Side-chain replacements in a minibinder against a PRELI/MSF1 domain

The starting design is a 63-residue minibinder with three helices, set against a largely hydrophobic surface of a PRELI/MSF1 domain-containing protein from Digenea. All structures and binding outcomes here are computer predictions, and none has been measured.

Target sequence: MSPVGITQTLGFTWDYVASLFWHRYPNPFSKHVLTEDVLERRILPNARLYTKRLLLKQGLGKFPVWLQRFLSGTRELVIEESIMDMREKRVEIVTRNIGSLGKYATVIEYCAYTPGTTVPPTTLITRSLFIESNLSSTIRSPLTYFLSHRYRSTAKASLSGYEYVCNLHNTRTIRTQTDSSMSSRSKVSETIKTAARSRGREIREFSSNARPRVVMADSGPLDRN

Starting design: MTFVQEQIEIFKGYLDNNDDLSAKDYKFIIMILNDIKQEADEEDKKKVQKLFDRSVERLKALQ

Predicted starting complex, target first:
């Protein structure tokens, strides 16, 4: 196992970045993320938000059908667990693949978003990648090199996607919003919630039979009524 | 040297020096080769295809 560490800077305050965390997908740089499903969400002590999600991602390239049966397809399942701490100004995220790629390698990412120390204020992103494999020792080094290289590209795309979303929602200096209710509210209100039962990423807890739906925050509180 | 060219040299070397890799090893090599083929130029695609075909033949021999 060979750890890879990356430090990135996002040119917005932590509070602004955190307010958009649940809206960071979709974006033009994240097309490989096909679906996101909340499996569990809880409030922990000291007002920390724990979220567990299942992501379906486009895997390594496409194969002929006969070969896909040997390789278990071209898509991968990933578990994402996160804790958002508004008091300590920290978002921590851990991901691991749990699908068919796990037969060959487990890729674990730890990521943290914290306030940067610069003026004007920024957000610091730290990423660590760990790779474990049950392939023969002969092939592990090329495996690790390949996956590490792909990961560096993925981390760069992730930063670009978040920058895109942050710039898009920073519209007071660039363009007029066409949704009048969005235009008349503060950015805090725009990012926090009017996404209740609409399409987007609705919050549900999977442990309760009384909560039959999940709303993704991605679409925001658009008036579809 | 491009990443694709590095991968070609790496996997050519491993295939040349190892005839007894497991079926699981060959399956993963095939996945990597298919992935890098997508970004290879036309000359390098031919080299990747040769390694791919070679890996598939070895995998079939293990079945």
């Amino acid at each position: 196992m060979s750890p890879v560490g990356i430090t990135q800077t996002l040119g917005f305050t932590w509070d602004y970045v955190a307010s958009l965390f649940w809206h960071r997908y979709p974006n033009p740089f994240s097309k490989h993320v096909l679906t996101e499903d909340v499996l569990e969400r809880r409030i922990l002590p000291n007002a920390r938000l724990y979220t567990k999600r299942l992501l379906l991602k486009q895997g390594l390239g496409k194969f002929p059908v006969w070969l896909q049966r040997f390789l278990s397809g071209t898509r991968e399942l990933v578990i994402e667990e996160s804790i958002m701490d508004m008091r300590e100004k920290r978002v921590e995220i851990v991901t691991r693949n749990i699908g068919s790629l796990g037969k060959y390698a487990t890729v674990i990412e730890y990521c943290a978003y914290t306030p940067g120390t610069t003026v004007p204020p920024t957000t610091l992103i730290t990423r660590s990648l760990f790779i474990e494999s049950n392939l023969s020792s002969t092939i592990r080094s090329p495996l690790t090199y390949f996956l590490s290289h792909r990961y560096r590209s993925t981390a760069k795309a992730s930063l670009s996607g978040y920058e895109y979303v942050c710039n898009l929602h920073n519209t007071r200096t660039i363009r007029t919003q066409t949704d009048s209710s969005m235009s008349s509210r503060s950015k805090v209100s725009e990012t926090i919630k009017t996404a209740a039962r609409s399409r987007g990423r609705e919050i549900r807890e999977f442990s309760s039979n009384a909560r039959p739906r999940v709303v993704m925050a991605d679409s925001g509180p658009l008036d579809r009524n | 040297m491009t990443f694709v060219q590095e991968q070609i040299e790496i996997f050519k070397g491993y295939l040349d020096n190892n005839d007894d890799l497991s079926a699981k090893d060959y399956k993963f090599i095939i996945m990597i080769l298919n992935d890098i083929k997508q970004e290879a130029d036309e000359e390098d695609k031919k080299k990747v295809q040769k390694l791919f075909d070679r890996s598939v033949e070895r995998l079939k021999a293990l079945q």

The binder's second helix runs through the middle of the interface, meeting target Leu67, Phe70, Tyr104, Ile139 and Phe146. Near one end, binder Asp25 hydrogen-bonds to target Ser136, and near the other, binder Asp35 and Glu39 form salt bridges with target Arg150. The first helix lies along the target helix that runs from Thr138 to His149, while the third reaches target Trp66 and Leu67.

Each trial makes one or more replacements in the binder and is compared with the reference, meaning the best design up to that point. The starting design is the first reference.

Trial 1 makes D25E in the second helix, and its predicted effect is to strengthen binding. Like the aspartate, binder Glu25 hydrogen-bonds to both the side chain and the backbone of Ser136, on a target loop, but it also rests against target Ile139. The extra methylene probably adds nonpolar contact while leaving the carboxylate within reach of its partner. D25E is carried forward.

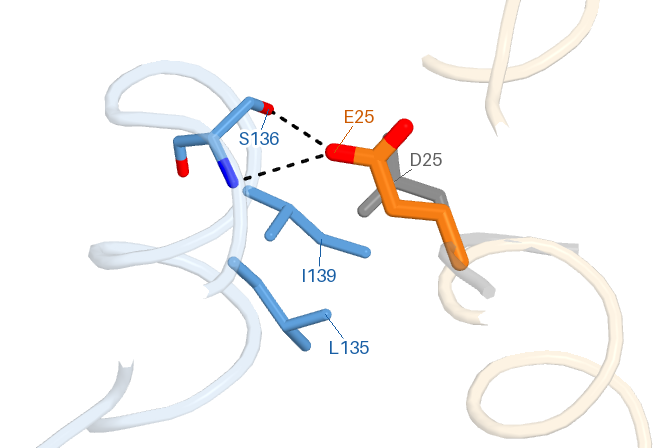
D25E beside target Leu135, Ser136 and Ile139, with the old side chain gray, the new one orange and target residues blue, as in all the close-ups. Here and below, any dashes link polar atoms that lie close in one sampled model; the text goes by what most predictions agree on, which may be fewer bonds.

Trial 2 introduces Y14H into the reference's first helix and produces a loss in predicted binding. Binder Tyr14 lies against target Thr138 and Ile139, hydrogen-bonding to the former's side chain and the latter's backbone. Histidine bonds to the Thr138 backbone instead and adds contact with target Pro142. Its smaller, more polar ring may be a poorer match for this partly nonpolar patch.

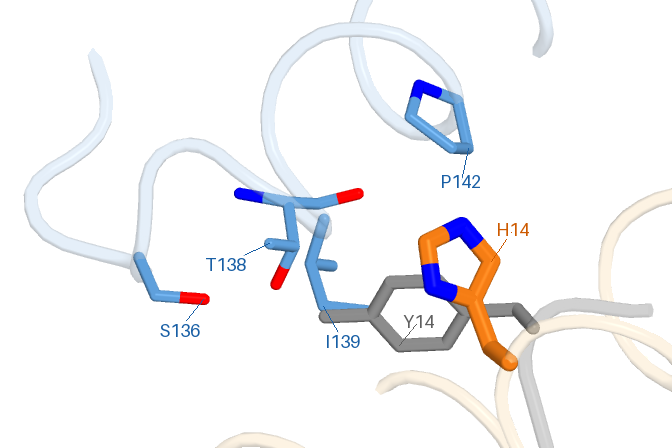
Y14H with target Ser136, Thr138, Ile139 and Pro142.

Trial 3 tests Y14I, which is predicted to help binding. Isoleucine gives up the tyrosine's hydrogen bonds altogether and sits against target Thr138, Ile139 and Pro142. Histidine reaches the same residues yet fares worse, which suggests that nonpolar packing matters more here than hydrogen bonding. Y14I joins D25E in the reference.

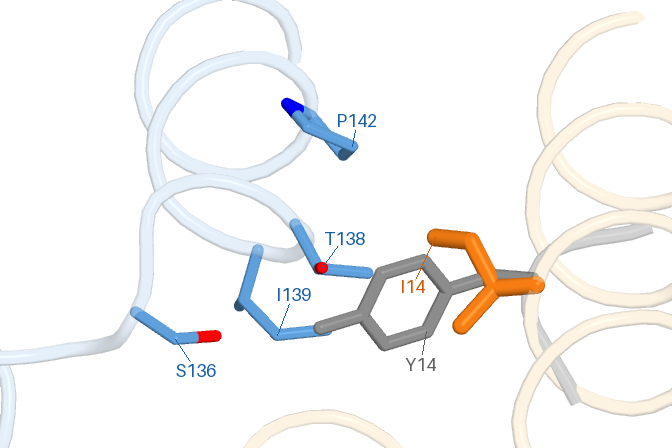
Y14I with target Ser136, Thr138, Ile139 and Pro142.

Trial 4 makes I36R in the second helix, and the computed result is much weaker binding. Arginine still touches target Phe146, as the isoleucine does, but the salt bridge between binder Glu39 and target Arg150 disappears. A likely reason is that the new positive charge is unwelcome beside Arg150 and competes for the glutamate.

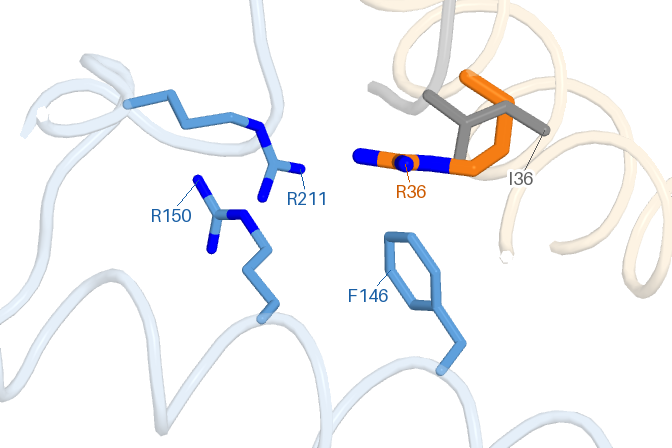
I36R near target Phe146, Arg150 and Arg211.

Trial 5 introduces E25L/M31F/I32A and produces a large loss in predicted binding. The variant cannot be placed on the target with confidence, so its contacts are unknown. Leucine cannot make Glu25's hydrogen bonds to target Ser136, phenylalanine is bulkier than the methionine beside target Leu71 and Tyr104, and alanine offers target Phe146 less than isoleucine does. Any of these could contribute.

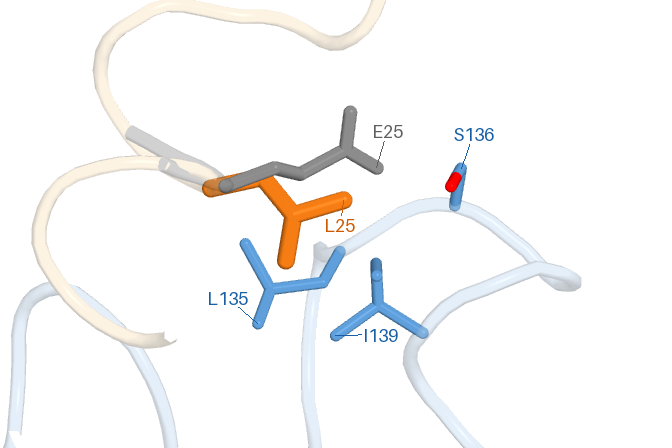
E25L near target Leu135, Ser136 and Ile139, with the variant laid onto the earlier design's pose.

Trial 6 combines Q7M/D35G/K60Q, which is predicted to hinder binding severely. Binder Met7 gains packing against target Tyr145 and Phe146, and Gln60 keeps the lysine's contact with target Phe70. Gly35, however, loses the aspartate's salt bridges to target Arg150 and Arg213 and most of its contact with Phe146, and binder Glu39 also lets go of Arg150. Lost charge pairing and glycine's tendency to loosen a helix are plausible causes, though neither is isolated.

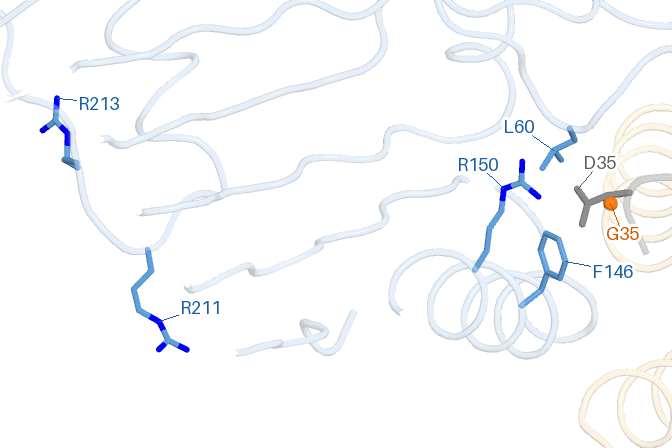
D35G with target Leu60, Phe146, Arg150, Arg211 and Arg213.

Trial 7 makes E25H/I32M/I36V, and the predicted effect is to weaken binding greatly. No reliable placement emerges. The set removes the carboxylate facing target Ser136 and reshapes both binder isoleucines that meet target Phe146, so the damage could arise at either site.

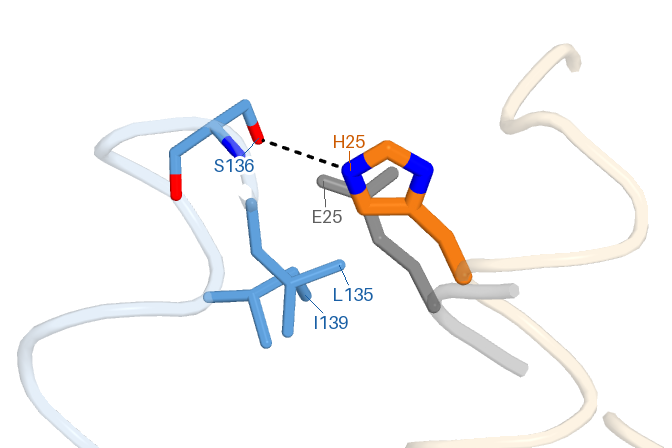
E25H near target Leu135, Ser136 and Ile139.

Trial 8 puts E25G/F28S/D35N into the reference and produces a steep drop in modelled binding. The binder adopts a different pose, with its Ser28 against target Leu56 and Leu77, and its Gly25 and Asn35 only grazing target Asp37 and Ser100, respectively. The old hydrogen bonds to target Ser136, the aromatic packing around target Tyr104 and Asp35's salt bridges are all gone, perhaps leaving too little to hold the original arrangement.

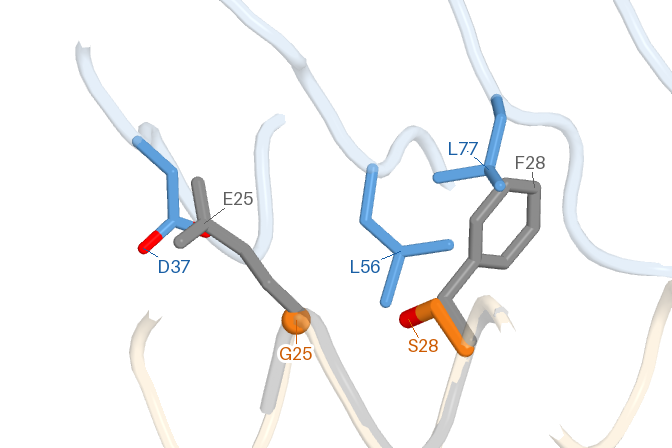
F28S and E25G near target Asp37, Leu56 and Leu77, with the old binder laid onto the new pose.

Trial 9 tests F3W in the first helix, which is predicted to hinder binding. Tryptophan meets the same target residues as phenylalanine: Tyr145, Phe146 and His149. Elsewhere, binder Phe11 loses target Pro142 and binder Ile30 loses target Leu67, while binder Asp35 gains target Leu60. The larger ring may nudge the binder out of its best fit, but the local contacts do not explain the loss.

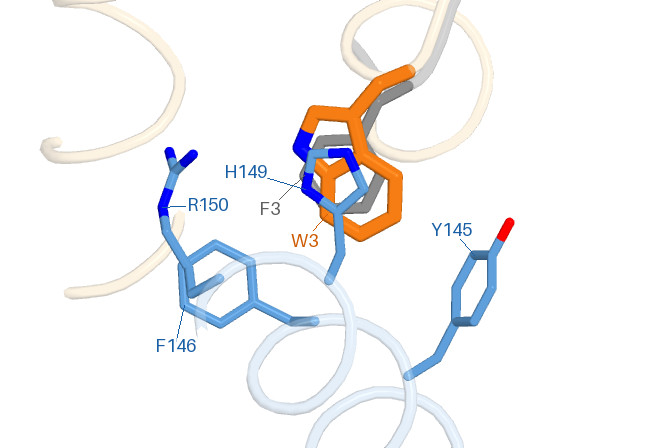
F3W with target Tyr145, Phe146, His149 and Arg150.

Trial 10 makes F28S alone, and predicted binding stays about as it is. Binder Phe28 lies among target Tyr104, Leu135, Ile139 and Leu143, whereas serine hardly reaches this patch. Binder Ile32 picks up contact with Leu143, which may compensate. The ring thus appears dispensable, and its removal alone does not account for trial 8. The reference keeps Phe28.

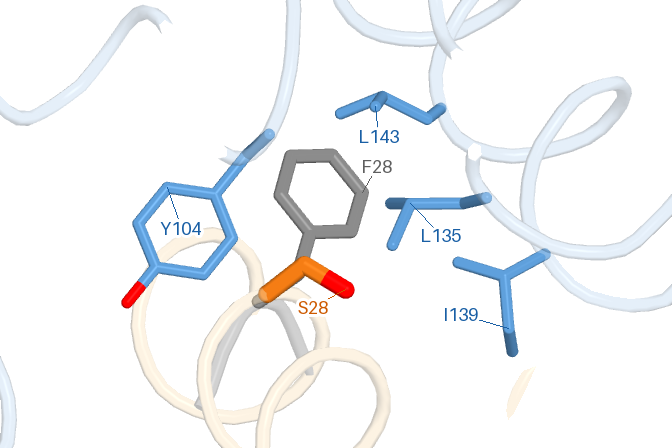
F28S with target Tyr104, Leu135, Ile139 and Leu143.

Trial 11 introduces K27E/F28V/K60E and produces a gain in predicted binding. Binder Glu27 gives up the lysine's hydrogen bond to the backbone of target Phe70 but still lies against target Phe70, Leu71 and Tyr104. It adds a salt bridge to target Lys103 and a hydrogen bond to Tyr104.

The smaller Val28 retains contact with target Tyr104, Ile139 and Leu143, and binder Met31 and Ile32 now reach target Leu101 and Leu143, respectively. Glu60, in the third helix, only brushes Phe70, which the lysine leans on. Better charge matching and a snugger fit are reasonable explanations, but the credit belongs to the set, and all three replacements are carried forward.

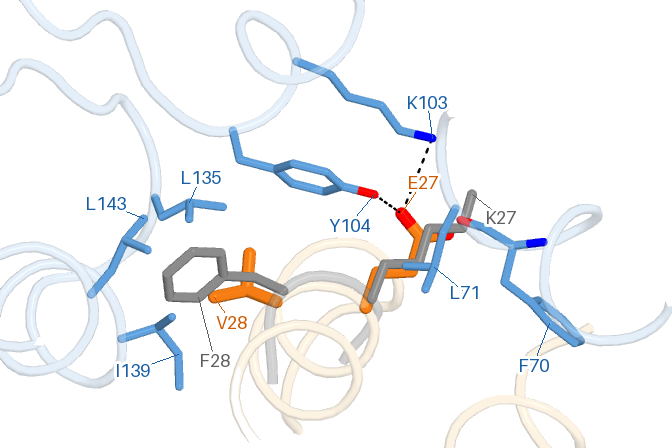
F28V and K27E with target Phe70, Leu71, Lys103, Tyr104, Leu135, Ile139 and Leu143.

Trial 12 combines K24R/E25K/L59F, which is predicted to hinder binding badly. The binder takes another pose, where its Lys25 forms a salt bridge with target Asp37, its Arg24 sits near the like charge of target Arg75, and its Phe59 finds no lasting partner. Reversing the charge that faces target Ser136 may have dislodged it, although the former contacts of Lys24 with target Tyr104 and of Leu59 with target Phe70 are lost too.

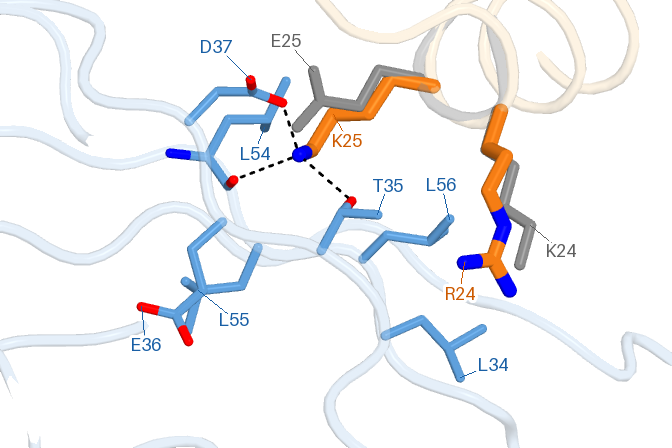
E25K and K24R near target Thr35, Asp37, Leu54, Leu55 and Leu56, with the old binder laid onto the new pose.

Trial 13 makes M31E/D35Y/V56E, and the computed effect is to weaken binding sharply. Binder Glu31 abandons the methionine's contacts with target Leu60 and Leu101, and Glu56 scarcely meets target Trp66, where valine rests. Tyr35 lies against target Phe146 and Arg150 but cannot form the aspartate's salt bridge. Placing charges against hydrophobic surfaces while removing a well-paired charge probably costs in several places.

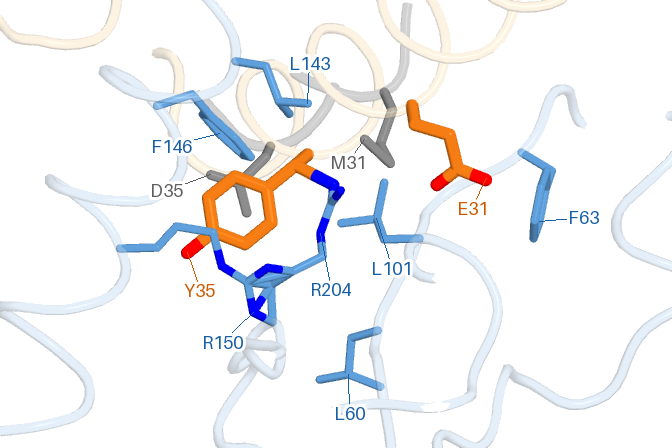
D35Y and M31E with target Leu60, Phe63, Leu101, Leu143, Phe146 and Arg150.

Trial 14 brings E6K/K24L/E39D into the reference and produces little net change in predicted binding. Binder Lys6 loses the glutamate's hydrogen bond to target Tyr145. Leu24 keeps the lysine's contacts with target Lys103 and Tyr104, though not Leu135, and Asp39 preserves the salt bridge to target Arg150. These positions seem tolerant, unless opposing effects cancel. The set is not kept.

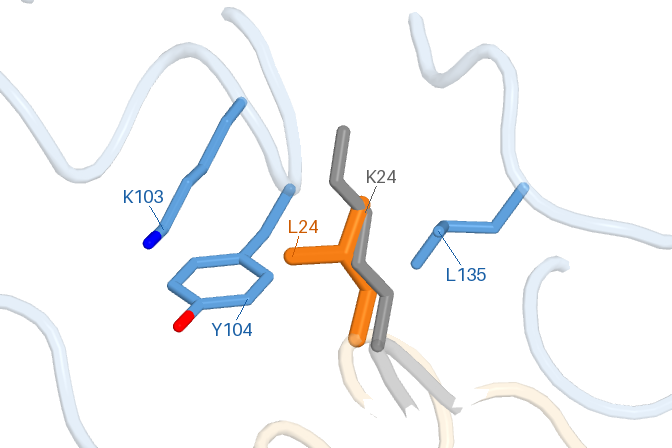
K24L with target Lys103, Tyr104 and Leu135.

Trial 15 tests E9V in the first helix, which is predicted to be roughly neutral for binding. Neither glutamate nor valine makes a persistent contact with the target, so the added hydrophobic surface presumably has nothing to work with. Glu9 stays.

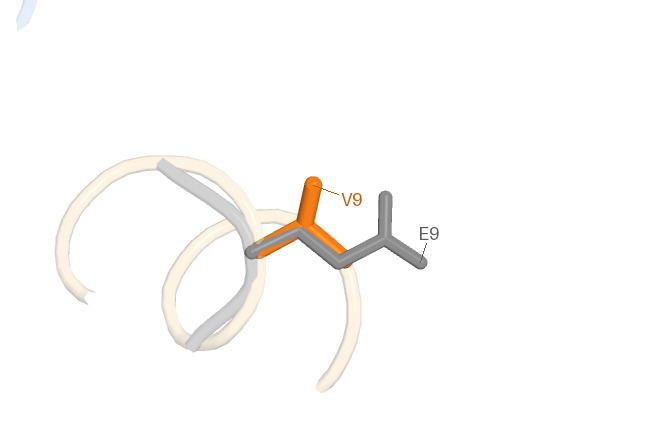
E9V, with no target residue close enough to be drawn.

Trial 16 makes F3Q/K24D/V28H, and the predicted effect is much weaker binding. The model finds no convincing position for this variant. It loses the binder ring beside target Tyr145 and Phe146, shortens and reverses the charge of the side chain beside target Tyr104, and puts a polar ring near target Ile139 and Leu143. Since serine is tolerated at position 28 in an earlier reference, polarity there is unlikely to be the whole explanation.

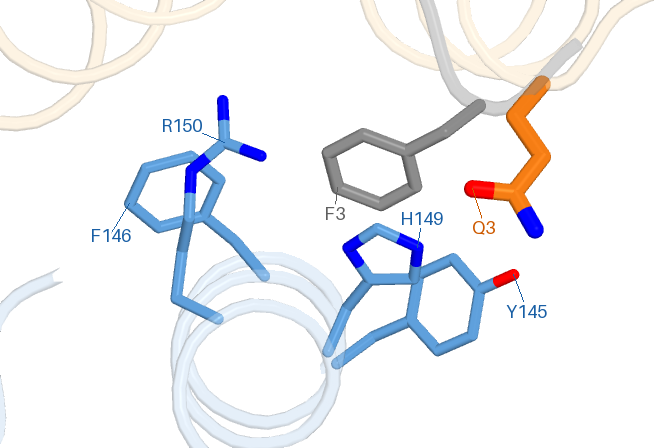
F3Q near target Tyr145, Phe146, His149 and Arg150, with the variant laid onto the earlier design's pose.

Trial 17 introduces Q7M by itself and produces no real change in modelled binding. Methionine settles against target Tyr145, which glutamine only skims, but binder Ile10 loses that same partner and binder Ile14 loses target Pro142. Contact seems to be traded with little net benefit, and Gln7 stays. This also points toward the other replacements as the source of the loss in trial 6.

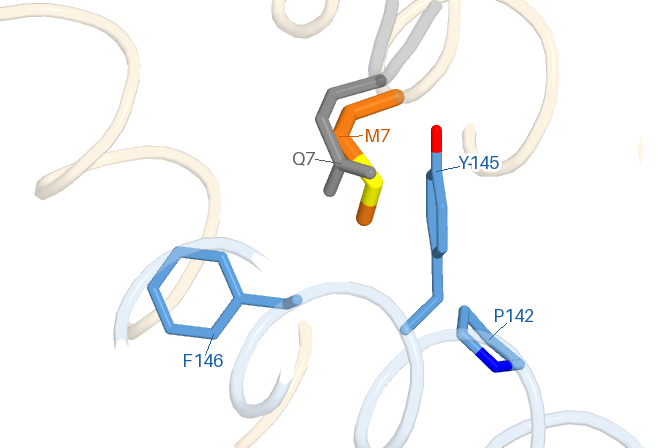
Q7M with target Pro142, Tyr145 and Phe146.

Trial 18 combines F3Q/I30E/F52L, which is predicted to hinder binding greatly. Binder Gln3 hydrogen-bonds to target His149 but gives up the ring's packing against target Tyr145 and Phe146. Neither Glu30 nor Leu52 maintains the former contact with target Leu67. The pose shifts, and binder Ile10 and Ile14 lose contacts as well, suggesting that hydrophobic support has weakened on both flanks.

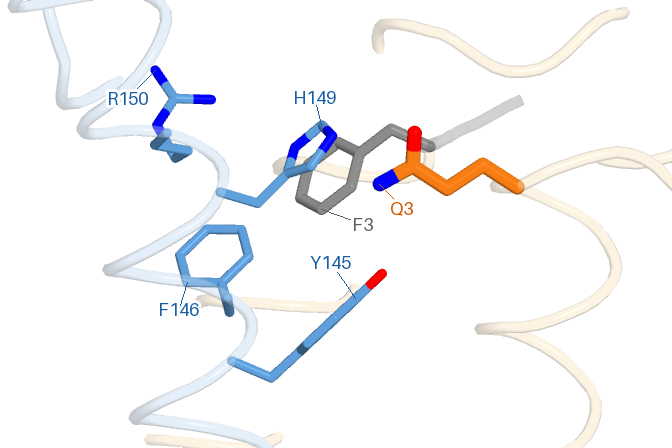
F3Q with target Tyr145, Phe146, His149 and Arg150.

The best design overall is the one from trial 11, carrying Y14I/D25E/K27E/F28V/K60E. It is predicted to bind far better than the starting design, and its interface is modelled with confidence.

Final design: MTFVQEQIEIFKGILDNNDDLSAKEYEVIIMILNDIKQEADEEDKKKVQKLFDRSVERLEALQ

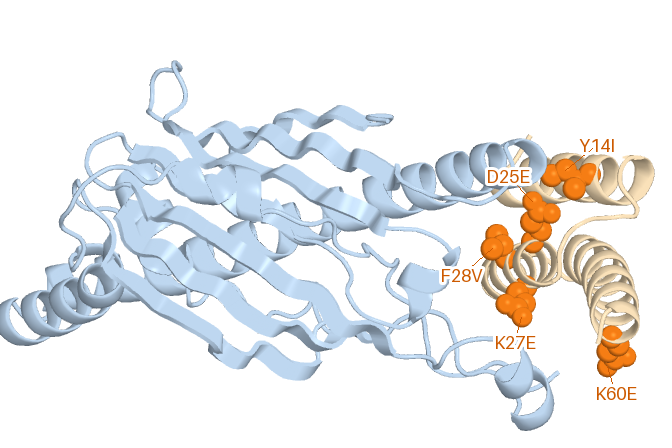
The whole final complex, with the target pale blue, the binder pale orange and the side chains that differ from the start as orange spheres.

Against this target, the predictions favor a hydrophobic binding face with acidic side chains placed at specific partners. Binder position 25 does best as glutamate, reaching target Ser136 and Ile139. Acids at 35 and 39 pair with target Arg150, and glutamate at 27 pairs with target Lys103. Every variant that removes the acid at 25 or 35 fares much worse, though each carries other replacements too.

Among the binder's nonpolar positions, the predictions prefer isoleucine at 14, against target Thr138, Ile139 and Pro142, and phenylalanine over tryptophan at 3, beside target Tyr145 and Phe146. Valine is enough at 28. They also support keeping Met31 against target Leu60 and Leu101, Ile32 and Ile36 against target Phe146, and Ile30, Phe52 and Val56 against target Leu67 and Trp66, mostly on evidence from combined replacements. Binder positions 6, 7, 9 and 24 appear to allow some freedom. The predictions argue against arginine at 36, histidine at 14, unpaired charges on the hydrophobic face, and removing several supporting contacts at once.